# Shaping a minibinder against the GIY-YIG domain of DVU_3309

Our target was the GIY-YIG domain of the UPF0213 protein DVU_3309, from Nitratidesulfovibrio vulgaris: EVWFVYLLRCADGTLYCGVTNNIERRLTQHHRGRGARYTRGRAPFILLGHAPFPGRGEAQRVEYRIKRQPTDQKLA

And here is the 69-residue minibinder we started from: NPPTREQKDRAIRLLEALFRLLAANPDKPPSEEIRDLIAELITGYKNGKLSDDFLNDISDKVEELKKQQ

Picture the site as strands lying beside a helix. The target's strands offered nonpolar side chains, including Val5, Leu7, Leu15, Leu48, Ala51 and Phe53, along with the charged Arg9. Its helix added Val62, Arg65 and Ile66, and its loops supplied Gly13, Gln69 and Pro70.

Every structure here was computed, and every effect on binding was estimated from those models rather than measured. Each round altered the best design so far, which I'll call the incumbent, and was judged against it.

## Along the binder's second helix

Round one changed binder Lys46 to Val. The starting design had no reliable placement on the target, so the lysine had no partners I can name. Predicted binding stayed just as poor. The variant could not be placed reliably either, and we kept the start.

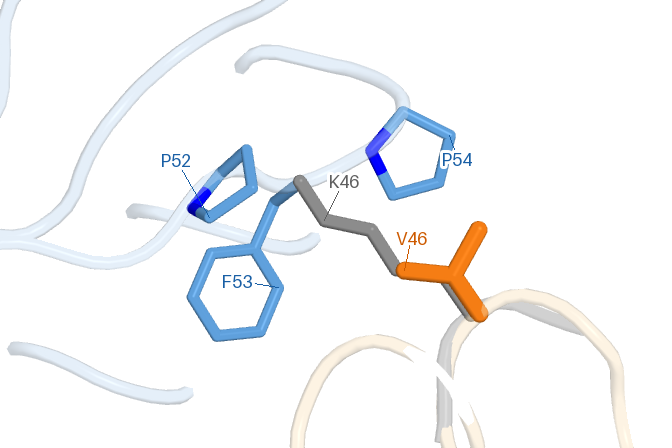
Binder Lys46 to Val near target Pro52, Phe53 and Pro54, with the old binder laid onto the new pose, the old side chain gray, the new one orange and target residues blue. Each close-up shows one of several predicted models, with close polar atoms joined by dashes; the text follows the consensus of the predictions, so the two can differ.

Round two changed binder Arg35 to Trp, again with no dependable contacts beforehand. Computed binding went up sharply. The binder now settled into a defined position, with the tryptophan against target Val5, Ala51, Phe53, Val62 and Ile66. That nonpolar patch probably welcomed a side chain that could pack there without bringing positive charge close to target Arg65. This design became the incumbent.

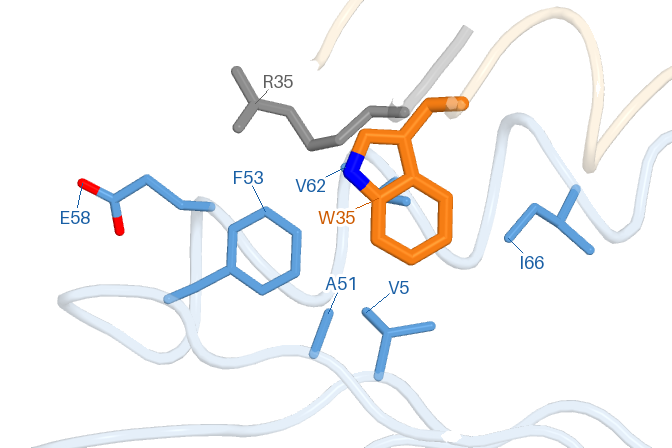
Binder Arg35 to Trp, with target Val5, Ala51, Phe53, Glu58, Val62 and Ile66.

In round three, the substitution was binder Glu32 to Leu. The glutamate had formed a salt bridge with target Arg65. Predicted affinity was about the same, and the incumbent stayed. The leucine found no lasting partner, while other binder residues picked up target Thr71 and Leu75. Either the bridge was worth little, or those contacts made up for it.

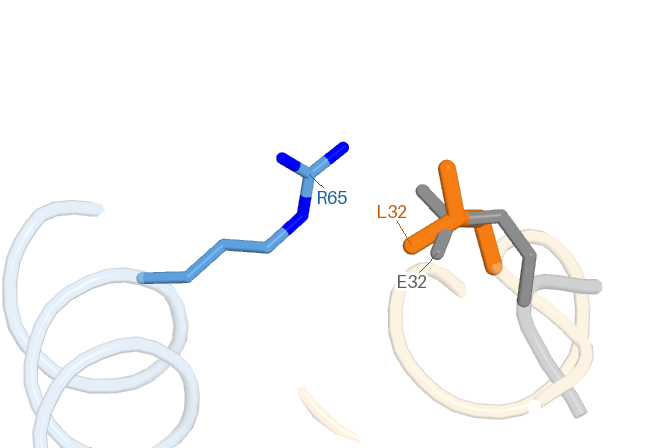
Binder Glu32 to Leu, with target Arg65.

Round four paired two binder substitutions, Leu22 to Phe in the first helix and Trp35 to Ser in the second. The leucine had rested on target Ala51, and the tryptophan had covered the nonpolar patch. Together they were predicted to weaken binding. The binder shifted, its phenylalanine reaching target Ala51, Phe53, Val62 and Ile66 and its serine hydrogen-bonding to target Arg65. Perhaps the new ring could not fully replace packing from position 35, though we can't separate the two effects.

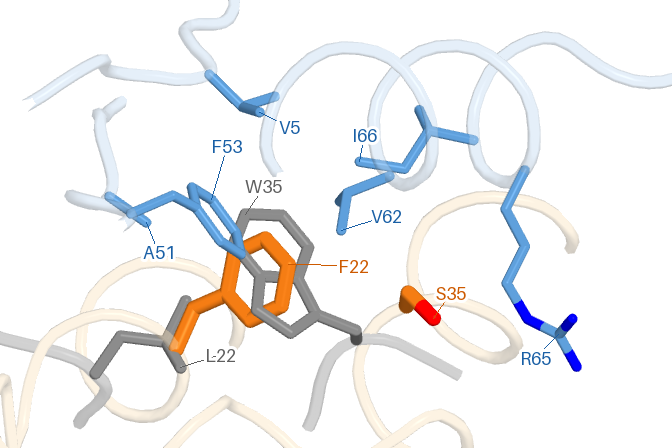
Binder Trp35 to Ser and Leu22 to Phe, with target Val5, Ala51, Phe53, Val62, Arg65 and Ile66.

Round five took binder Glu32 to Asp, shortening the acid that paired with target Arg65. Computed binding went down. The aspartate held no steady contact, although binder Thr43 and Asn47 gained hydrogen bonds to target Gln69 and Asp72, respectively. Remember that leucine had given up the same bridge at no apparent cost, so the missing bridge alone doesn't explain this result.

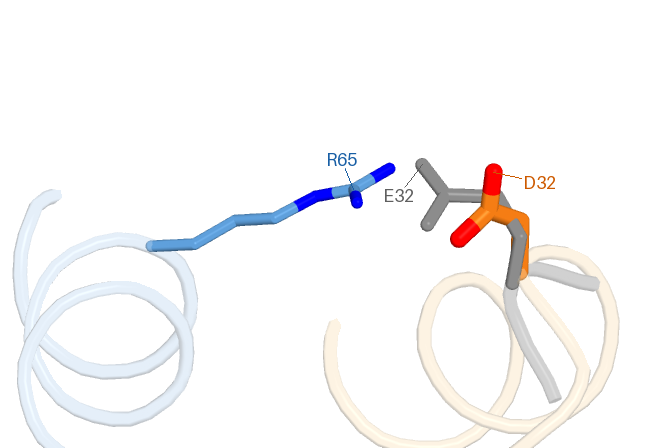
Binder Glu32 to Asp, with target Arg65.

Round six combined binder Asp36 to Tyr with Lys46 to Leu. The aspartate had made its own salt bridge to target Arg65, while the lysine had only grazed target Leu15. Predicted affinity was far lower, and the binder no longer had a trustworthy position. Losing the acid is a plausible cause, but neither substitution was tried alone.

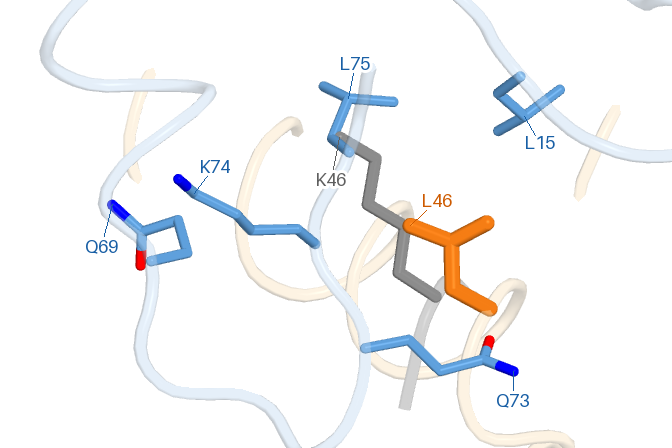
Binder Lys46 to Leu, with target Leu15, Gln69, Gln73, Lys74 and Leu75.

Round seven changed binder Asp36 to Trp and Ile42 to Met. The aspartate had paired with target Arg65, and the isoleucine had sat against target Leu7, Leu15 and Ile66. This pair was predicted to weaken binding. The methionine kept those neighbors and the new tryptophan met target Arg68, but the binder shifted, drawing its Trp35 away from target Val5, Ala51 and Phe53. That movement, the lost bridge, or both may have been responsible.

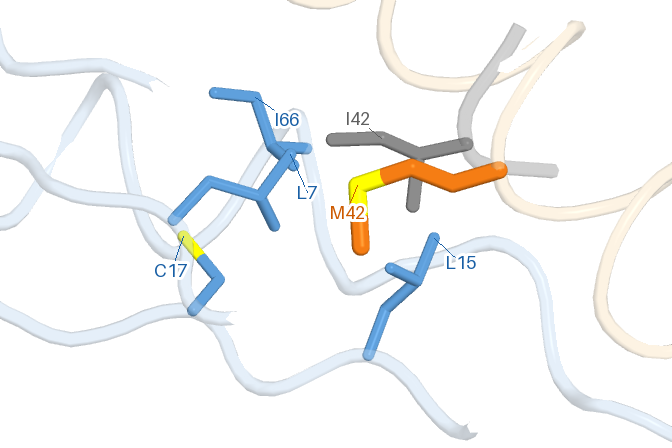
Binder Ile42 to Met, with target Leu7, Leu15, Cys17 and Ile66.

## The target's strands and the rim of the site

Round eight changed binder Ile12 to Asp, in the first helix. The isoleucine had lain against target Arg9 and Leu48. Computed binding went down steeply. The aspartate kept both neighbors and even formed a salt bridge with the arginine, but the binder moved. Its Trp35 left target Val5 and Ala51, and its Tyr45 lost a hydrogen bond to the backbone of target Gly13. The new charge pair apparently did not repay that disturbance.

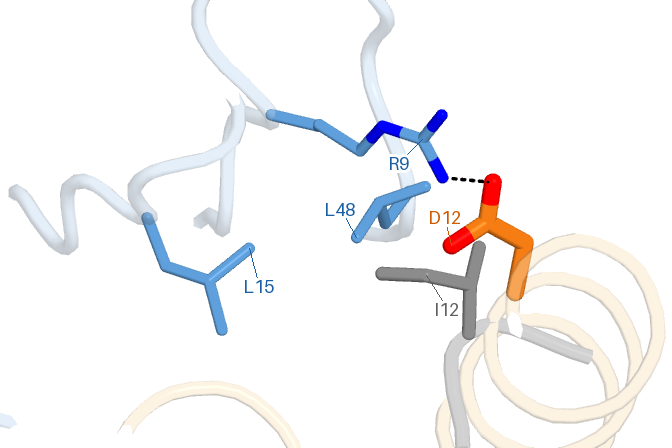
Binder Ile12 to Asp, with target Arg9, Leu15 and Leu48.

Round nine tried binder Ile12 to Tyr, at that same spot beside target Arg9 and Leu48. Predicted affinity was much lower. The tyrosine leaned on target Arg9 and Leu15 and hydrogen-bonded to the arginine and the target's Gly13 backbone, but it missed target Leu48. Binder Glu32 also lost its salt bridge. The ring may have been the wrong shape for the space.

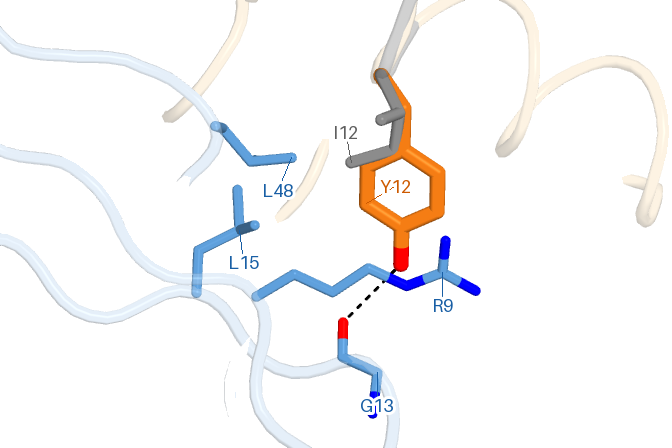
Binder Ile12 to Tyr, with target Arg9, Gly13, Leu15 and Leu48.

In round ten it was binder Ile12 to Leu, moving a branch in the side chain that touched target Arg9 and Leu48. This was predicted to weaken binding greatly, and no reliable arrangement of the complex remained. Leucine matches isoleucine in size and greasiness, so taken with the aspartate and tyrosine, it suggested that isoleucine's particular shape mattered.

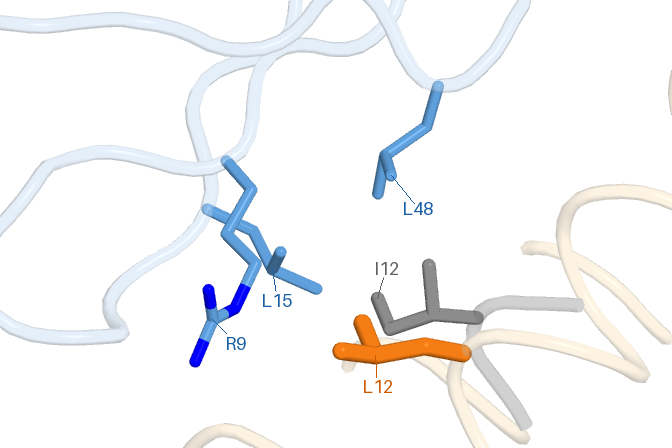
Binder Ile12 to Leu, with target Arg9, Leu15 and Leu48.

Round eleven changed binder Glu40 to Ala, at a second-helix position with no consistent target partner. Computed binding went down a long way. The alanine touched target Lys74, while binder Ile12 lost target Arg9 and binder Trp35 lost target Ala51. Other contacts were gained, so the picture doesn't readily explain so large a drop. Possibly the acid had helped through longer-range attraction to the target's positive charges.

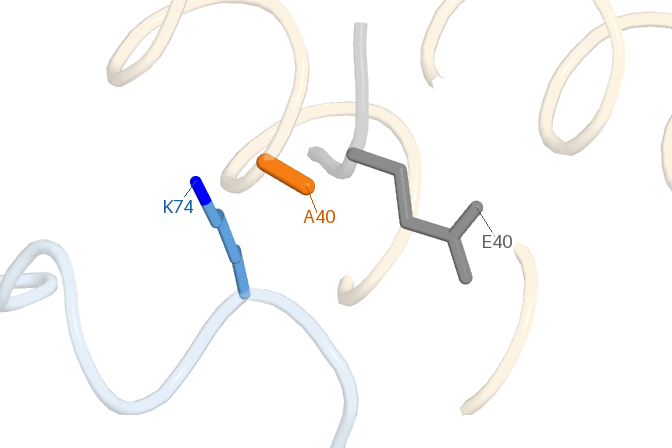
Binder Glu40 to Ala, with target Lys74.

Round twelve made neighboring binder substitutions, Leu15 to Ile and Glu16 to Met. The leucine had contacted target Leu7, and the glutamate target Leu48. The result was a far lower predicted affinity. Both new side chains met target Leu7, and the methionine also reached target Gly49 and His50, but the binder sat in a different orientation. Either substitution might have upset the first helix's fit.

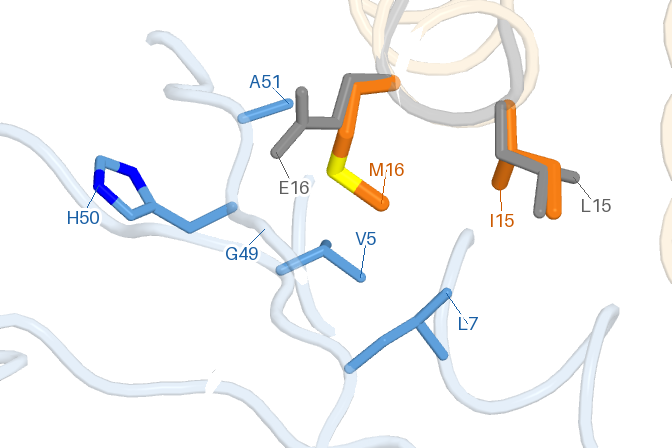
Binder Glu16 to Met and Leu15 to Ile, with the old binder laid onto the new pose beside target Val5, Leu7, Gly49, His50 and Ala51.

Round thirteen brought binder Asp9 to Glu together with Thr43 to Ser. The aspartate had just brushed target Arg9, and the threonine had no regular partner. The pair was predicted to strengthen binding. The glutamate formed a salt bridge with target Arg9, presumably thanks to its extra reach, and the serine lightly touched target Pro70. It's tempting to credit the bridge, but neither substitution was isolated. Both joined Trp35 in the new incumbent.

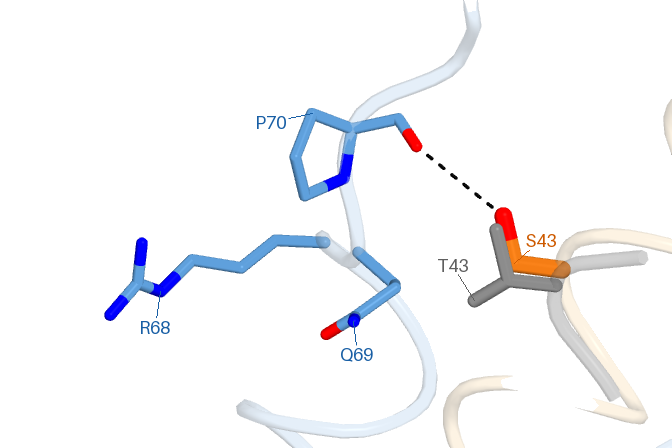
Binder Thr43 to Ser, with target Arg68, Gln69 and Pro70.

## The nonpolar center and its flanking arginines

Round fourteen changed binder Asp36 to Glu, lengthening an acid that bridged to target Arg65. Predicted affinity came out far lower. That bridge survived, but binder Glu9 and Ile12 both lost target Arg9, and binder Trp35 lost target Val5. Although some new packing appeared, extra length in a bridge that already reached may have nudged the rest of the interface out of line.

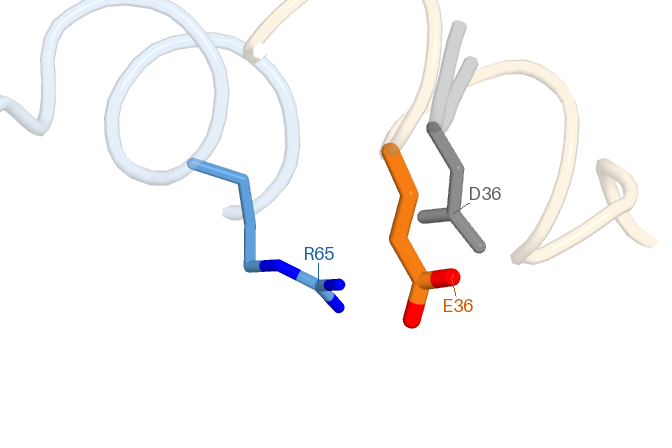
Binder Asp36 to Glu, with target Arg65.

Round fifteen took binder Ile42 to Leu, where the isoleucine had nestled among target Leu7, Leu15 and Ile66. Computed binding went down markedly. The leucine kept target Leu7 and Ile66 but let go of target Leu15. Farther off, binder Leu22 lost target Ala51 and binder Trp35 lost target Val5. As at position 12, the branching probably helped seat the helix.

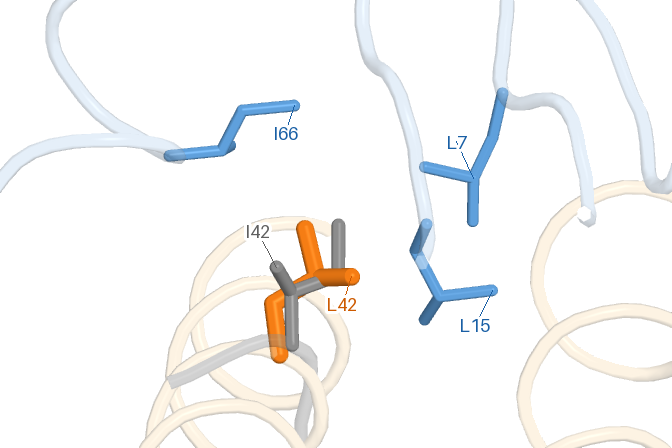
Binder Ile42 to Leu, with target Leu7, Leu15 and Ile66.

Round sixteen changed binder Trp35 to Ile. The tryptophan, you'll recall, had spanned target Val5, Ala51, Phe53, Val62 and Ile66. Predicted affinity was higher. The isoleucine packed against just Val62 and Arg65 of the target, but binder Phe19 gained target Val5 and Tyr6, and binder Leu22 gained target Phe53. The smaller side chain seems to have kept hold of the target's helix while letting the binder's first helix close onto the strands. This became the incumbent, with Glu9 and Ser43 retained.

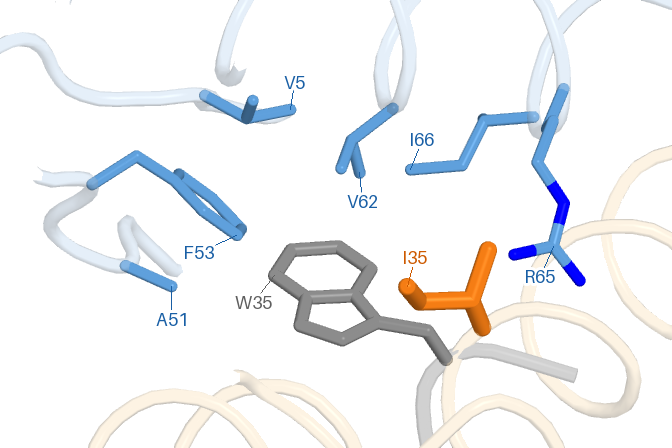
Binder Trp35 to Ile, with target Val5, Ala51, Phe53, Val62, Arg65 and Ile66.

Round seventeen combined binder Ile35 to Glu with Asn47 to Tyr. The isoleucine had rested on target Val62 and Arg65, and the asparagine had skimmed target Gln69. Computed binding hardly moved, so the incumbent held. The glutamate lay along target Val62, Arg65 and Ile66 and formed a salt bridge with the arginine, while the tyrosine met target Pro70. Meanwhile binder Glu32 lost its bridge, and binder Ile42 lost target Leu7 and Leu15. Gains and losses may have canceled.

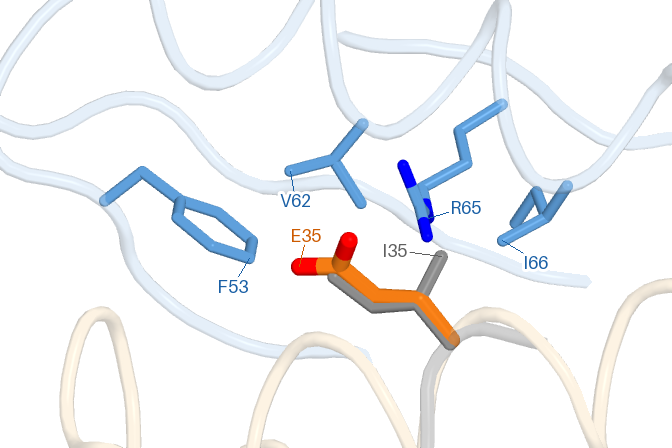
Binder Ile35 to Glu, with target Phe53, Val62, Arg65 and Ile66.

Round eighteen changed binder Glu9 to Tyr, replacing the salt-bridge partner of target Arg9. Predicted affinity was essentially unchanged, and the substitution was not kept. The tyrosine had no stable contact, but binder Asp36, Leu37 and Glu40 came against target Leu75. That packing may have compensated, or the bridge may have mattered less than round thirteen suggested.

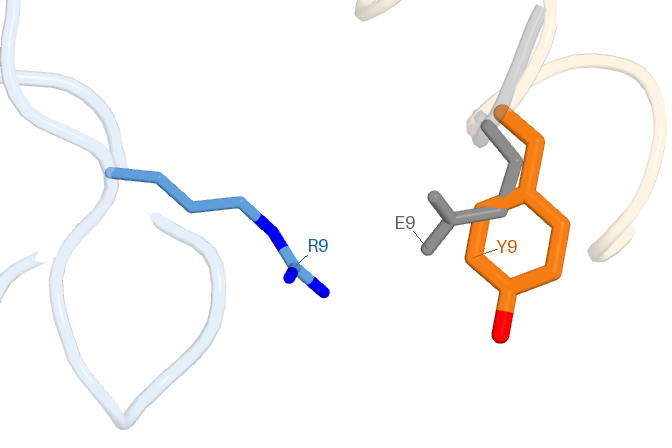
Binder Glu9 to Tyr, with target Arg9.

## The whole interface

The best design overall came from round sixteen: NPPTREQKERAIRLLEALFRLLAANPDKPPSEEIIDLIAELISGYKNGKLSDDFLNDISDKVEELKKQQ

It differed from the start by Asp9 to Glu, Arg35 to Ile and Thr43 to Ser. Its predicted affinity was far higher, and its interface was modelled with confidence.

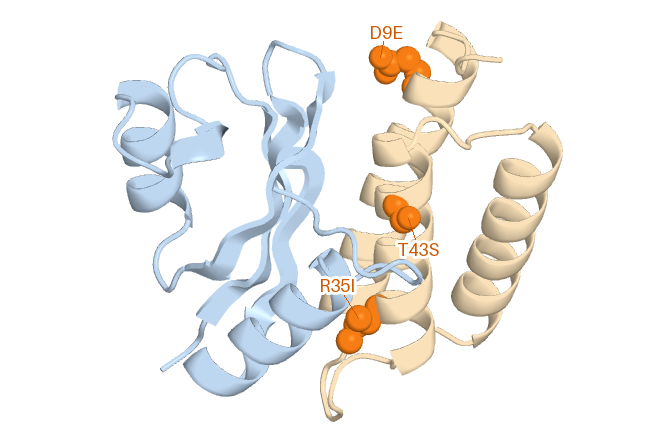
The whole final complex, with the target pale blue, the binder pale orange and the side chains that differ from the start as orange spheres.

So what did this target want? The predictions favored a closely fitted nonpolar face, flanked by acids facing the target's arginines. On the binder's first helix, that meant Ile12 against target Arg9 and Leu48, with binder Leu15, Phe19, Leu22 and Ala23 covering the strands. On the second, binder Ile38 and Ala39 met target Ile66, binder Ile42 met target Leu7 and Leu15, and binder Tyr45 hydrogen-bonded to the backbone of target Gly13.

At binder position 35, the predictions favored a side chain able to pack on target Val62 without a positive charge. Isoleucine outdid tryptophan, and glutamate kept pace when accompanied by Tyr47. Among the binder's acids, the models preferred the short Asp36 opposite target Arg65, and Glu40 despite its lack of a steady partner. The bridges from binder Glu9 and Glu32 looked more negotiable.

The things to avoid in the binder, by these predictions, were arginine at 35, aspartate at 32, and replacing Ile12, Asp36 or Ile42, even with a close chemical relative. Several substitutions gained a local contact while computed binding fell, so the favored side chains appeared to be those that let both helices sit well together.